A surface rich in nonpolar side chains poses a chemical problem: a binder must displace water from it without burying polar groups that have no partner. The site here, on a VRR-NUC domain-containing protein from Burkholderia, mixes such side chains with lysines, a histidine and exposed backbone. The binder is a nanobody. All structures and outcomes are computed by a prediction model, so real binding may differ.

Target sequence: MKKLSTLEHEIEDRLVLGLARAGHLCLKFISPGFPGVPDRIVLTADGRVFFIECKAPNMPLRRTQPAVLGLLRKMGHRVEVIDTFAQVEQILAEVCA

Starting nanobody: DVQLVESGGGLVQAGGSLRVSCAASGRILGIVSAGWFRQAPGKEREFVAAIMWGSGSTYYADSVKGRFTISRDSAKNTVYLQMNSLKPEDTAVYYCAAMILQPSPDTGELQVVLYWGQGTQVTVSS

In silico complex, binder last:
Amino acid sequence: MKKLSTLEHEIEDRLVLGLARAGHLCLKFISPGFPGVPDRIVLTADGRVFFIECKAPNMPLRRTQPAVLGLLRKMGHRVEVIDTFAQVEQILAEVCA
Amino acid sequence: DVQLVESGGGLVQAGGSLRVSCAASGRILGIVSAGWFRQAPGKEREFVAAIMWGSGSTYYADSVKGRFTISRDSAKNTVYLQMNSLKPEDTAVYYCAAMILQPSPDTGELQVVLYWGQGTQVTVSS
């Protein structure tokens, strides 16, 4: 039986690999001193930027995350929170279209 | 490491103008975006303006549209905020923020890191 942390890594890995096949970067996103940023930032080949938070299935956002995600959205950035392989496939289909 | 240093804050009368600058230095492979946030006493930090480094696309909070202009100088890794028609409610500490592309110090893996400056005080008197 797979652990939730293993499933989270598999979801993230599928996202990273699928985006890389399409020529896009899915990089770690880090904020020293300010917790709650999304795990990943996507830099598409055509210049779009958006953020993805990968969670283990059914894991809630930590209390500090909604405020940070809100700030990123106010800057005009798309921010997605995903915890399923189906959501990964939806993102890949949308970005590769 | 990367440092963001703000300058240009100060005291100005209502209706006046100020220009603040933020210079980024250190291990920078690229800048993804940069922007300005502000925080008044007793309030949450709020978004002011942002610029996408490659495209030059700009974004503004509704409260500053038409009065503030964000710009960048890519050769100097510097972002600017021109603030015109200043009002007392614009009084705040203004923080520069930038999303910096750089290698991880531990693994060399490419990553994007959000850095913040120390802030610069802007005070608008009535």
């Amino acid at each position: 039986m797979k652990k939730l942390s293993t499933l989270e890594h598999e979801i993230e890995d599928r996202l990273v690999l699928g985006l890389a096949r399409a020529g896009h970067l899915c990089l770690k996103f880090i904020s020293p001193g300010f917790p709650g940023v999304p795990d990943r930032i996507v830099l598409t080949a055509d210049g779009r930027v958006f953020f993805i938070e990968c969670k283990a299935p059914n894991m809630p956002l930590r209390r500090t995350q909604p405020a940070v995600l809100g700030l990123l959205r106010k800057m005009g950035h798309r921010v997605e929170v995903i915890d399923t392989f189906a959501q990964v496939e939806q993102i890949l289909a949308e970005v590769c279209a | 490491d990367v440092q963001l240093v703000e300058s240009g804050g100060g005291l100005v009368q209502a209706g006046g103008s100020l220009r603040v600058s933020c210079a980024a230095s250190g291990r920078i492979l690229g800048i993804v975006s940069a922007g300005w946030f502000r925080q008044a006493p007793g309030k949450e930090r709020e978004f002011v303006a942002a610029i996408m480094w490659g495209s030059g696309s700009t974004y503004y909070a509704d409260s500053v549209k038409g009065r503030f202009t964000i710009s960048r100088d890519s050769a100097k890794n510097t972002v600017y905020l021109q603030m015109n028609s200043l009002k007392p409610e614009d009084t705040a500490v203004y923080y520069c923020a930038a999303m910096i592309l750089q290698p991880s110090p531990d693994t060399g893996e490419l990553q994007v890191v959000l850095y913040w400056g120390q802030g610069t005080q802007v005070t608008v008197s009535s």

Residues are numbered sequentially along each chain, not by an antibody scheme. Each variant is built on and compared with the reference, the best design so far. The starting design pairs its CDR3 backbone with target Lys28 and Ile30, while its framework and CDR2 cover target Met75.

Problem: What happens when CDR3 takes two mutations, methionine 99 to threonine and glutamate 109 to tyrosine?

Solution: The variant is a much poorer predicted binder, with no reliable pose. Met99 lies against target Phe29, Phe51 and His77, whereas Glu109 has no steady partner. A short, polar threonine may leave that largely aromatic patch unfilled, but neither mutation is tested alone.

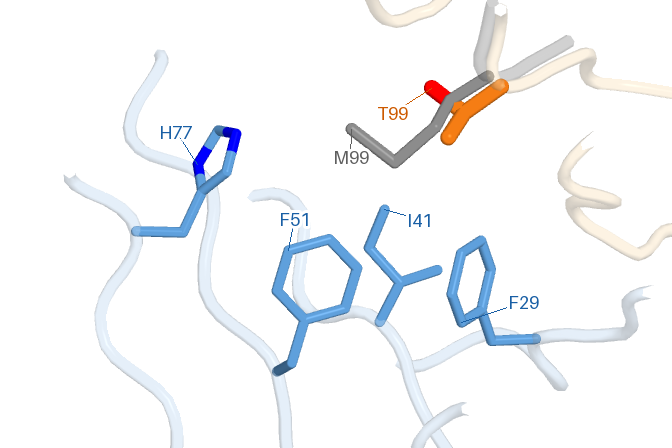
Methionine 99 to threonine near target Phe29, Phe51 and His77, with the old side chain gray, the new one orange and target residues blue. In every panel, a dashed line is a polar contact in that particular model; the text counts only contacts that most of the models share.

Problem: Does threonine 107 to serine, in CDR3, matter?

Solution: Predicted binding is about the same, and the reference stays. Neither residue holds a contact with the target, so the missing methyl probably costs little. Framework contacts with target Lys74 and Phe34 drop away without evident penalty.

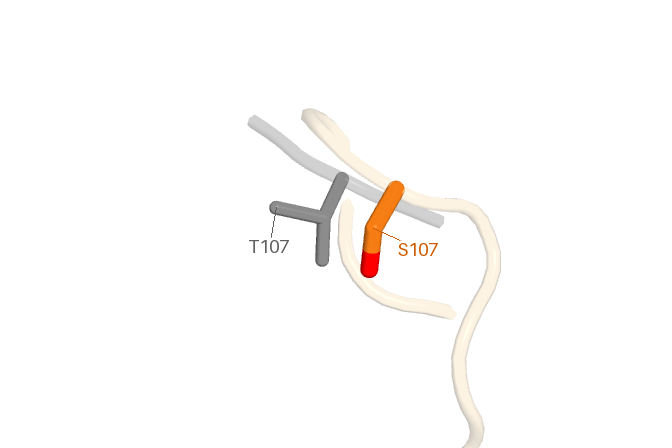
Threonine 107 to serine, with no target residue close enough to draw.

Problem: How does valine 112 to glutamine, in CDR3, fare?

Solution: It is a far poorer predicted binder, and the model cannot place it confidently. Val112 hydrogen-bonds backbone to backbone with target Lys28 and Ile30 and rests its side chain on Phe29 and Ile41. A longer, polar side chain probably suits these oily neighbours badly.

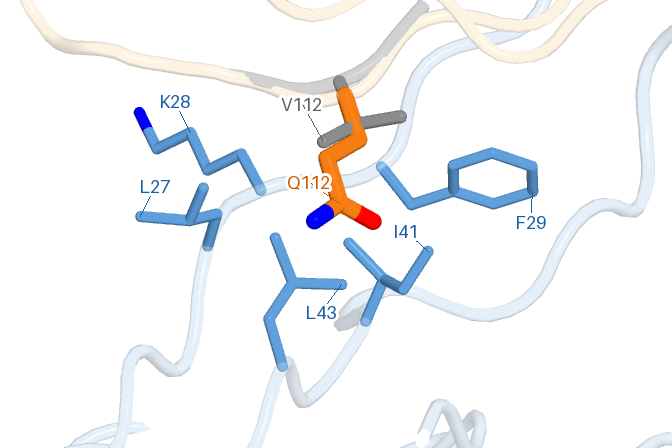
Valine 112 to glutamine, overlaid on the earlier pose near target Phe29 and Ile41.

Problem: What does leucine 114 to phenylalanine do in CDR3?

Solution: The variant is an equivalent predicted binder and is not kept. Like leucine, the ring touches target Phe29 and Ser31, and the backbone bond to Ile30 persists. It fits but finds no new partner.

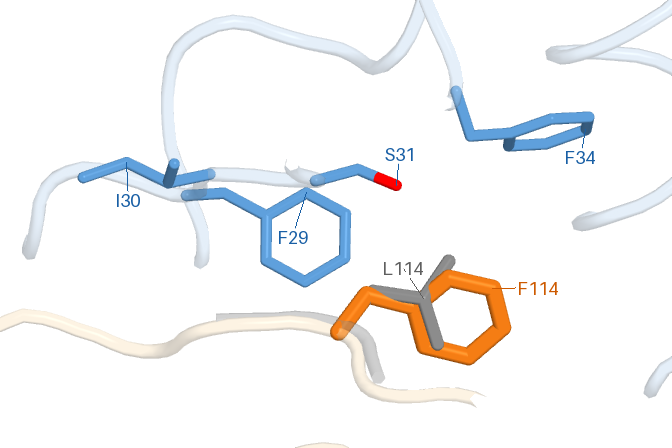
Leucine 114 to phenylalanine beside target Phe29, Ile30 and Ser31.

Problem: What follows from serine 33 to threonine, in CDR1?

Solution: This is a better predicted binder and becomes the reference. Ser33 only grazes target His77, while Thr33 packs against it and forms a hydrogen bond. The added methyl may both supply surface and orient the hydroxyl. Binder Met52 also trades target Val49 for Gly76.

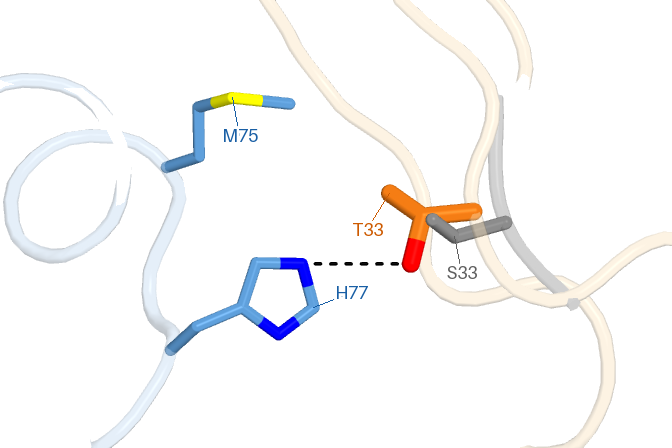
Serine 33 to threonine near target Met75 and His77.

Problem: What is the effect of leucine 101 to tyrosine, in CDR3?

Solution: A much poorer predicted binder results. Leucine brushes target Leu27, and tyrosine instead brushes Leu43. Such faint contacts do not explain so large a loss.

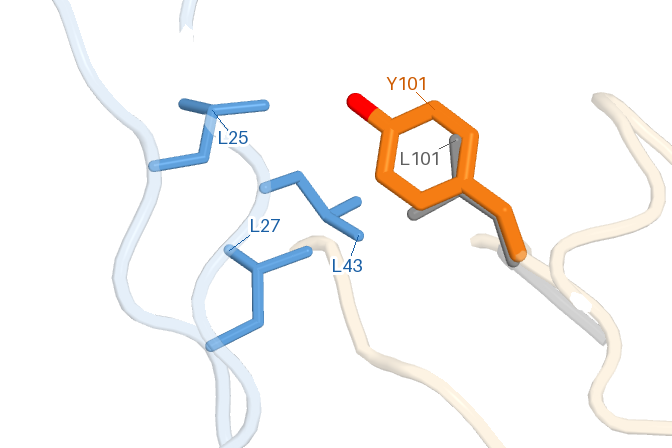
Leucine 101 to tyrosine near target Leu27 and Leu43.

Problem: How does tyrosine 59 to phenylalanine, in CDR2, compare?

Solution: It is neither a better nor a poorer predicted binder, so Tyr59 stays. Both rings lie on target Met75 and Gly76, suggesting that the hydroxyl contributes little.

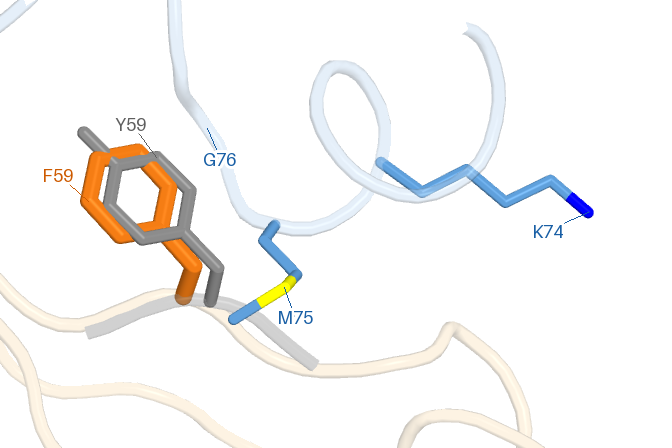
Tyrosine 59 to phenylalanine beside target Met75 and Gly76.

Problem: What comes of valine 32 to tryptophan, in CDR1?

Solution: The variant is a far poorer predicted binder and lacks a dependable pose. Val32 nestles against target Leu43 and Val49. Tryptophan is also hydrophobic, so its bulk is the likely difficulty.

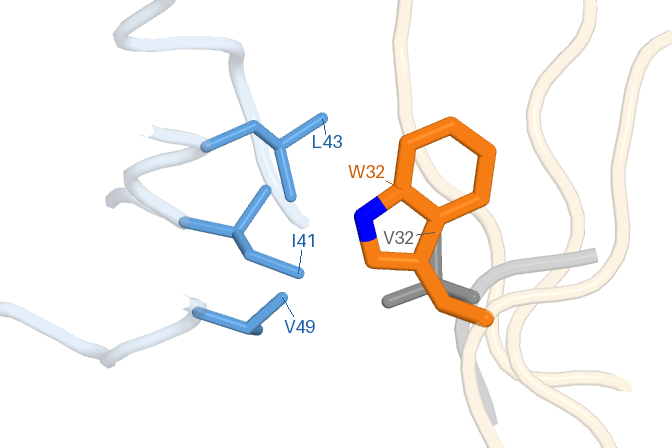
Valine 32 to tryptophan near target Ile41, Leu43 and Val49.

Problem: What about tyrosine 59 to aspartate, in CDR2?

Solution: This one is a poorer predicted binder. Aspartate hardly reaches target Met75 and Gly76, which the ring covers, and binder Thr33 loses its hold on target His77. Since phenylalanine is tolerated, losing the flat ring or adding a charge probably accounts for the decline.

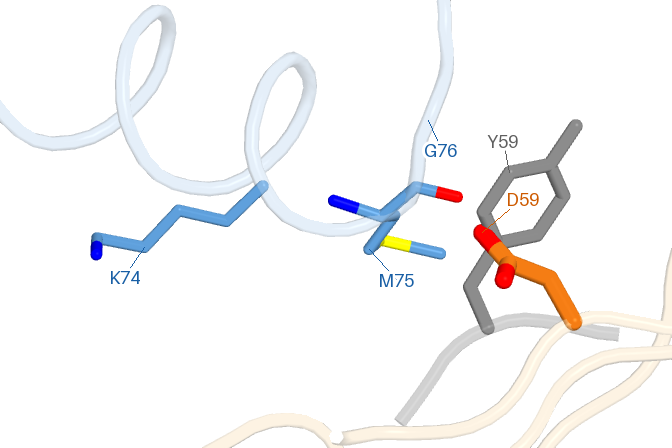
Tyrosine 59 to aspartate near target Met75 and Gly76.

Problem: How does the design respond to alanine 50 to leucine, in CDR2?

Solution: It becomes a poorer predicted binder. Leucine retains alanine's contact with target Met75 and extends to His77, but binder Thr33 loses both its packing and its hydrogen bond there. The larger side chain may crowd out its neighbour.

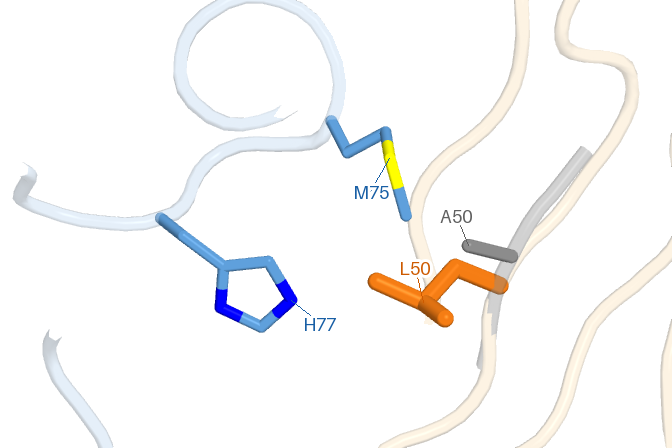
Alanine 50 to leucine beside target Met75 and His77.

Problem: What if threonine 33 to valine, in CDR1, accompanies leucine 101 to phenylalanine, in CDR3?

Solution: Together they make a much poorer predicted binder. Valine has threonine's shape without the hydroxyl and no longer engages target His77. Phe101 packs against target Leu27 and Leu43 more fully than leucine does, yet tyrosine here also fared badly, so either mutation could be responsible.

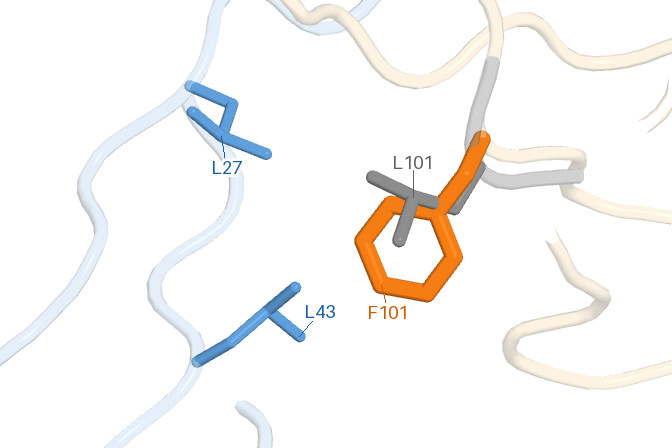
Leucine 101 to phenylalanine beside target Leu27 and Leu43.

Problem: What do alanine 50 to threonine and tyrosine 59 to histidine do together in CDR2?

Solution: The pair gives a better predicted binder, and both mutations join the reference. Thr50 stays against target Met75. His59 keeps a ring over Met75 and Gly76 and adds a hydrogen bond to the backbone of target Lys74, although binder Thr33 gives up its bond to His77. A ring that can also hydrogen-bond plausibly suits this helix end, but the credit cannot be divided between the mutations.

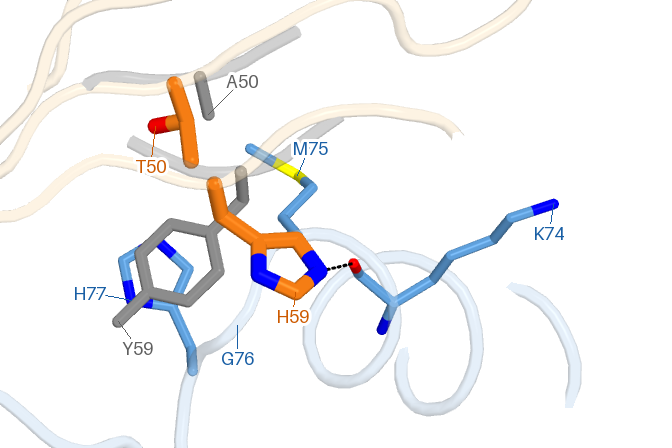
Alanine 50 to threonine and tyrosine 59 to histidine near target Lys74, Met75, Gly76 and His77.

Problem: Where does valine 112 to glutamate, in CDR3, lead?

Solution: It leads to a far poorer predicted binder with no trustworthy pose. Valine's place against target Phe29 and Ile41 would go to a carboxylate, which is costly to strip of water. That may also unsettle the backbone pairing.

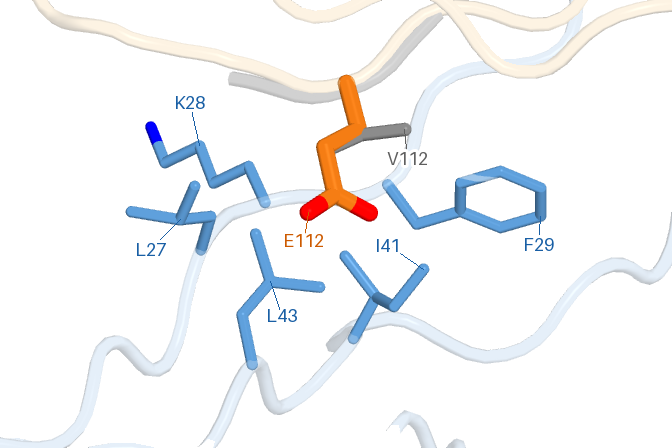
Valine 112 to glutamate, overlaid on the earlier pose near target Lys28, Phe29 and Ile41.

Problem: How do methionine 52 to tryptophan, in CDR2, and leucine 101 to glutamate, in CDR3, work out?

Solution: The combination is a poorer predicted binder. Trp52 keeps methionine's contact with target Val49 and adds His77, while Glu101 skims target Leu43 instead of Leu27. A charge near these leucines may outweigh the extra packing, though the tryptophan could also be at fault.

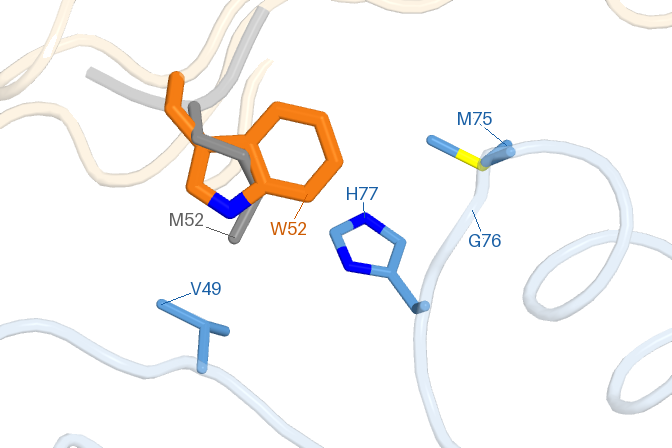
Methionine 52 to tryptophan near target Val49 and His77.

Problem: What does leucine 114 to tryptophan bring to CDR3?

Solution: The variant is a better predicted binder and takes over as the reference. Trp114 preserves the packing on target Phe29 and Ser31 and the backbone bond to Ile30, and it also reaches Phe34, Val37, Leu72 and Met75. The indole appears to fill a hydrophobic space that neither leucine nor phenylalanine spans.

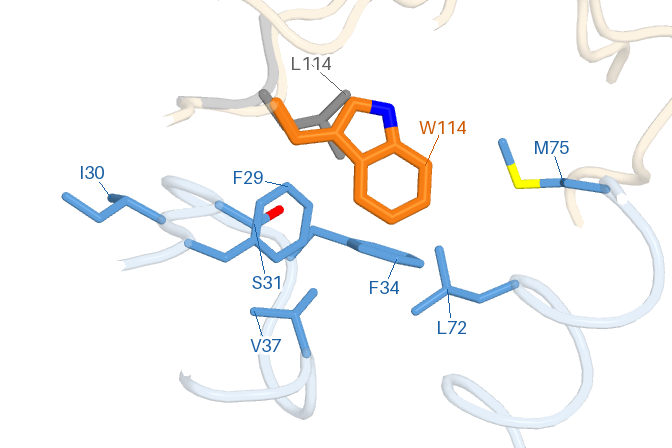
Leucine 114 to tryptophan among target Phe29, Phe34, Val37, Leu72 and Met75.

Problem: What results from valine 112 to asparagine, in CDR3?

Solution: The result is a much poorer predicted binder, whose placement is uncertain. Asparagine is near valine in size but would present an amide to target Phe29 and Ile41. This suggests that polarity is a liability here even in a short side chain.

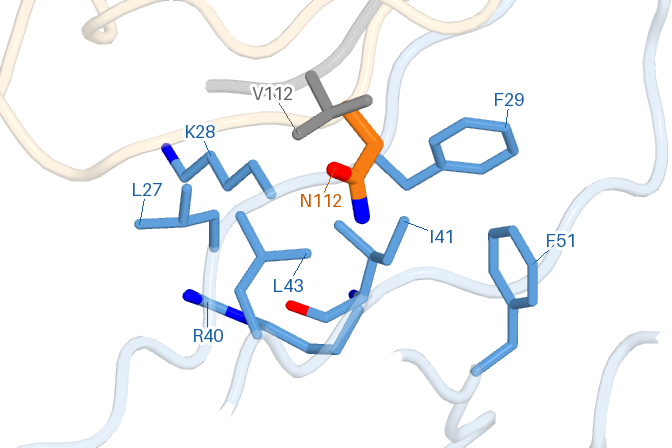
Valine 112 to asparagine, overlaid on the earlier pose near target Phe29 and Ile41.

Problem: Does glutamine 111 to valine, in CDR3, make a difference?

Solution: The variant is a comparable predicted binder, so Gln111 remains. Either side chain leans on target Ile30. A salt bridge appears between binder Glu109 and target Lys28 without clear benefit, perhaps because water competes for both charges.

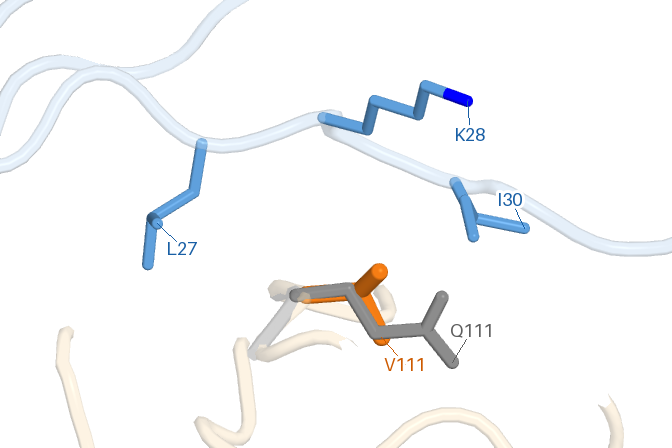
Glutamine 111 to valine near target Lys28 and Ile30.

Problem: What happens with threonine 50 to serine, in CDR2, plus valine 112 to phenylalanine, in CDR3?

Solution: This is a far poorer predicted binder. Ser50 still touches target Met75 and gains a hydrogen bond to its backbone. Phe112 keeps valine's contacts and spreads onto target Leu27 and Leu43, which binder Leu110 and Val32 respectively lose. The ring may displace these neighbours, though serine's share is unknown.

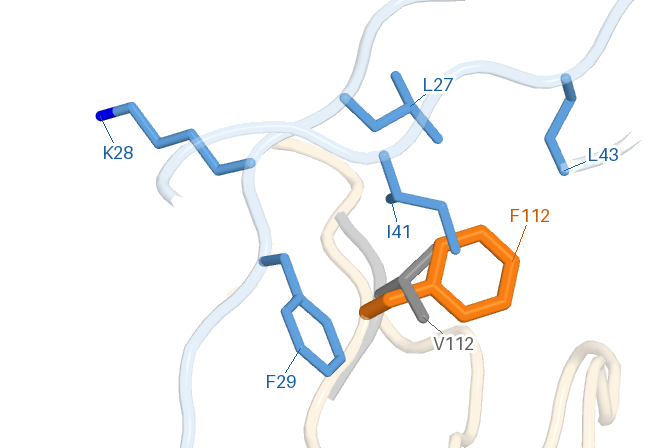
Valine 112 to phenylalanine among target Leu27, Phe29, Ile41 and Leu43.

Problem: How does valine 112 to proline, in CDR3, turn out?

Solution: It is a much poorer predicted binder, and no convincing pose emerges. Proline is nonpolar but lacks the backbone NH that valine uses in pairing with the target strand at Lys28 and Ile30. Its ring probably distorts the binder's strand as well.

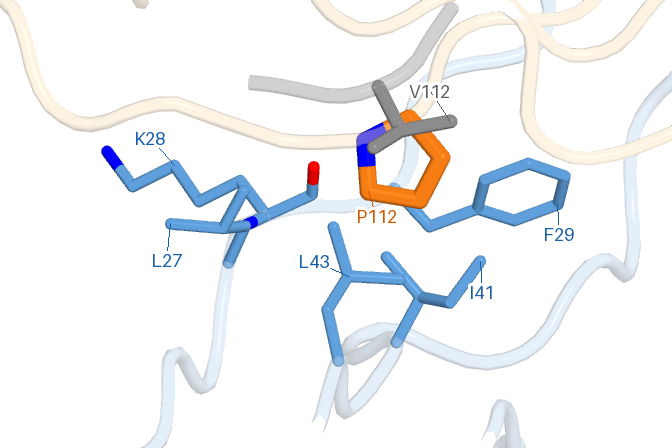
Valine 112 to proline, overlaid on the earlier pose near target Lys28, Phe29 and Ile41.

The best design overall carries serine 33 to threonine, alanine 50 to threonine, tyrosine 59 to histidine and leucine 114 to tryptophan. It is a far better predicted binder than the start, with a confidently modelled interface.

Final nanobody: DVQLVESGGGLVQAGGSLRVSCAASGRILGIVTAGWFRQAPGKEREFVATIMWGSGSTHYADSVKGRFTISRDSAKNTVYLQMNSLKPEDTAVYYCAAMILQPSPDTGELQVVWYWGQGTQVTVSS

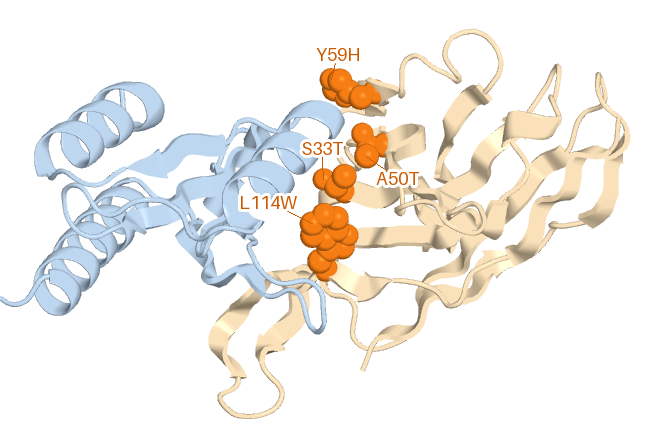
The final complex, with the target pale blue, the binder pale orange and side chains that differ from the start as orange spheres.

For this target, the predictions favor a CDR3 that pairs with the backbone of target Lys28 and Ile30. Binder position 112 does best with compact, nonpolar valine against target Phe29 and Ile41, while 114 benefits from tryptophan reaching toward Phe34, Val37, Leu72 and Met75. Binder Val32 and Met99 cover neighbouring hydrophobic surface.

Around target Met75, Gly76 and His77, they favor threonine at binder position 33, a small residue at 50 and a ring at 59, supported by framework Phe37 and Phe47. Thr33 and His59 keep their packing in the final model but not their earlier hydrogen bonds, so fit may matter more than those bonds.

The predictions disfavor polar residues, proline and probably large rings at binder position 112, along with tryptophan at 32, leucine at 50, aspartate at 59 and tyrosine at 101. Added bulk seems to pay where it fills open hydrophobic space without dislodging a neighbour.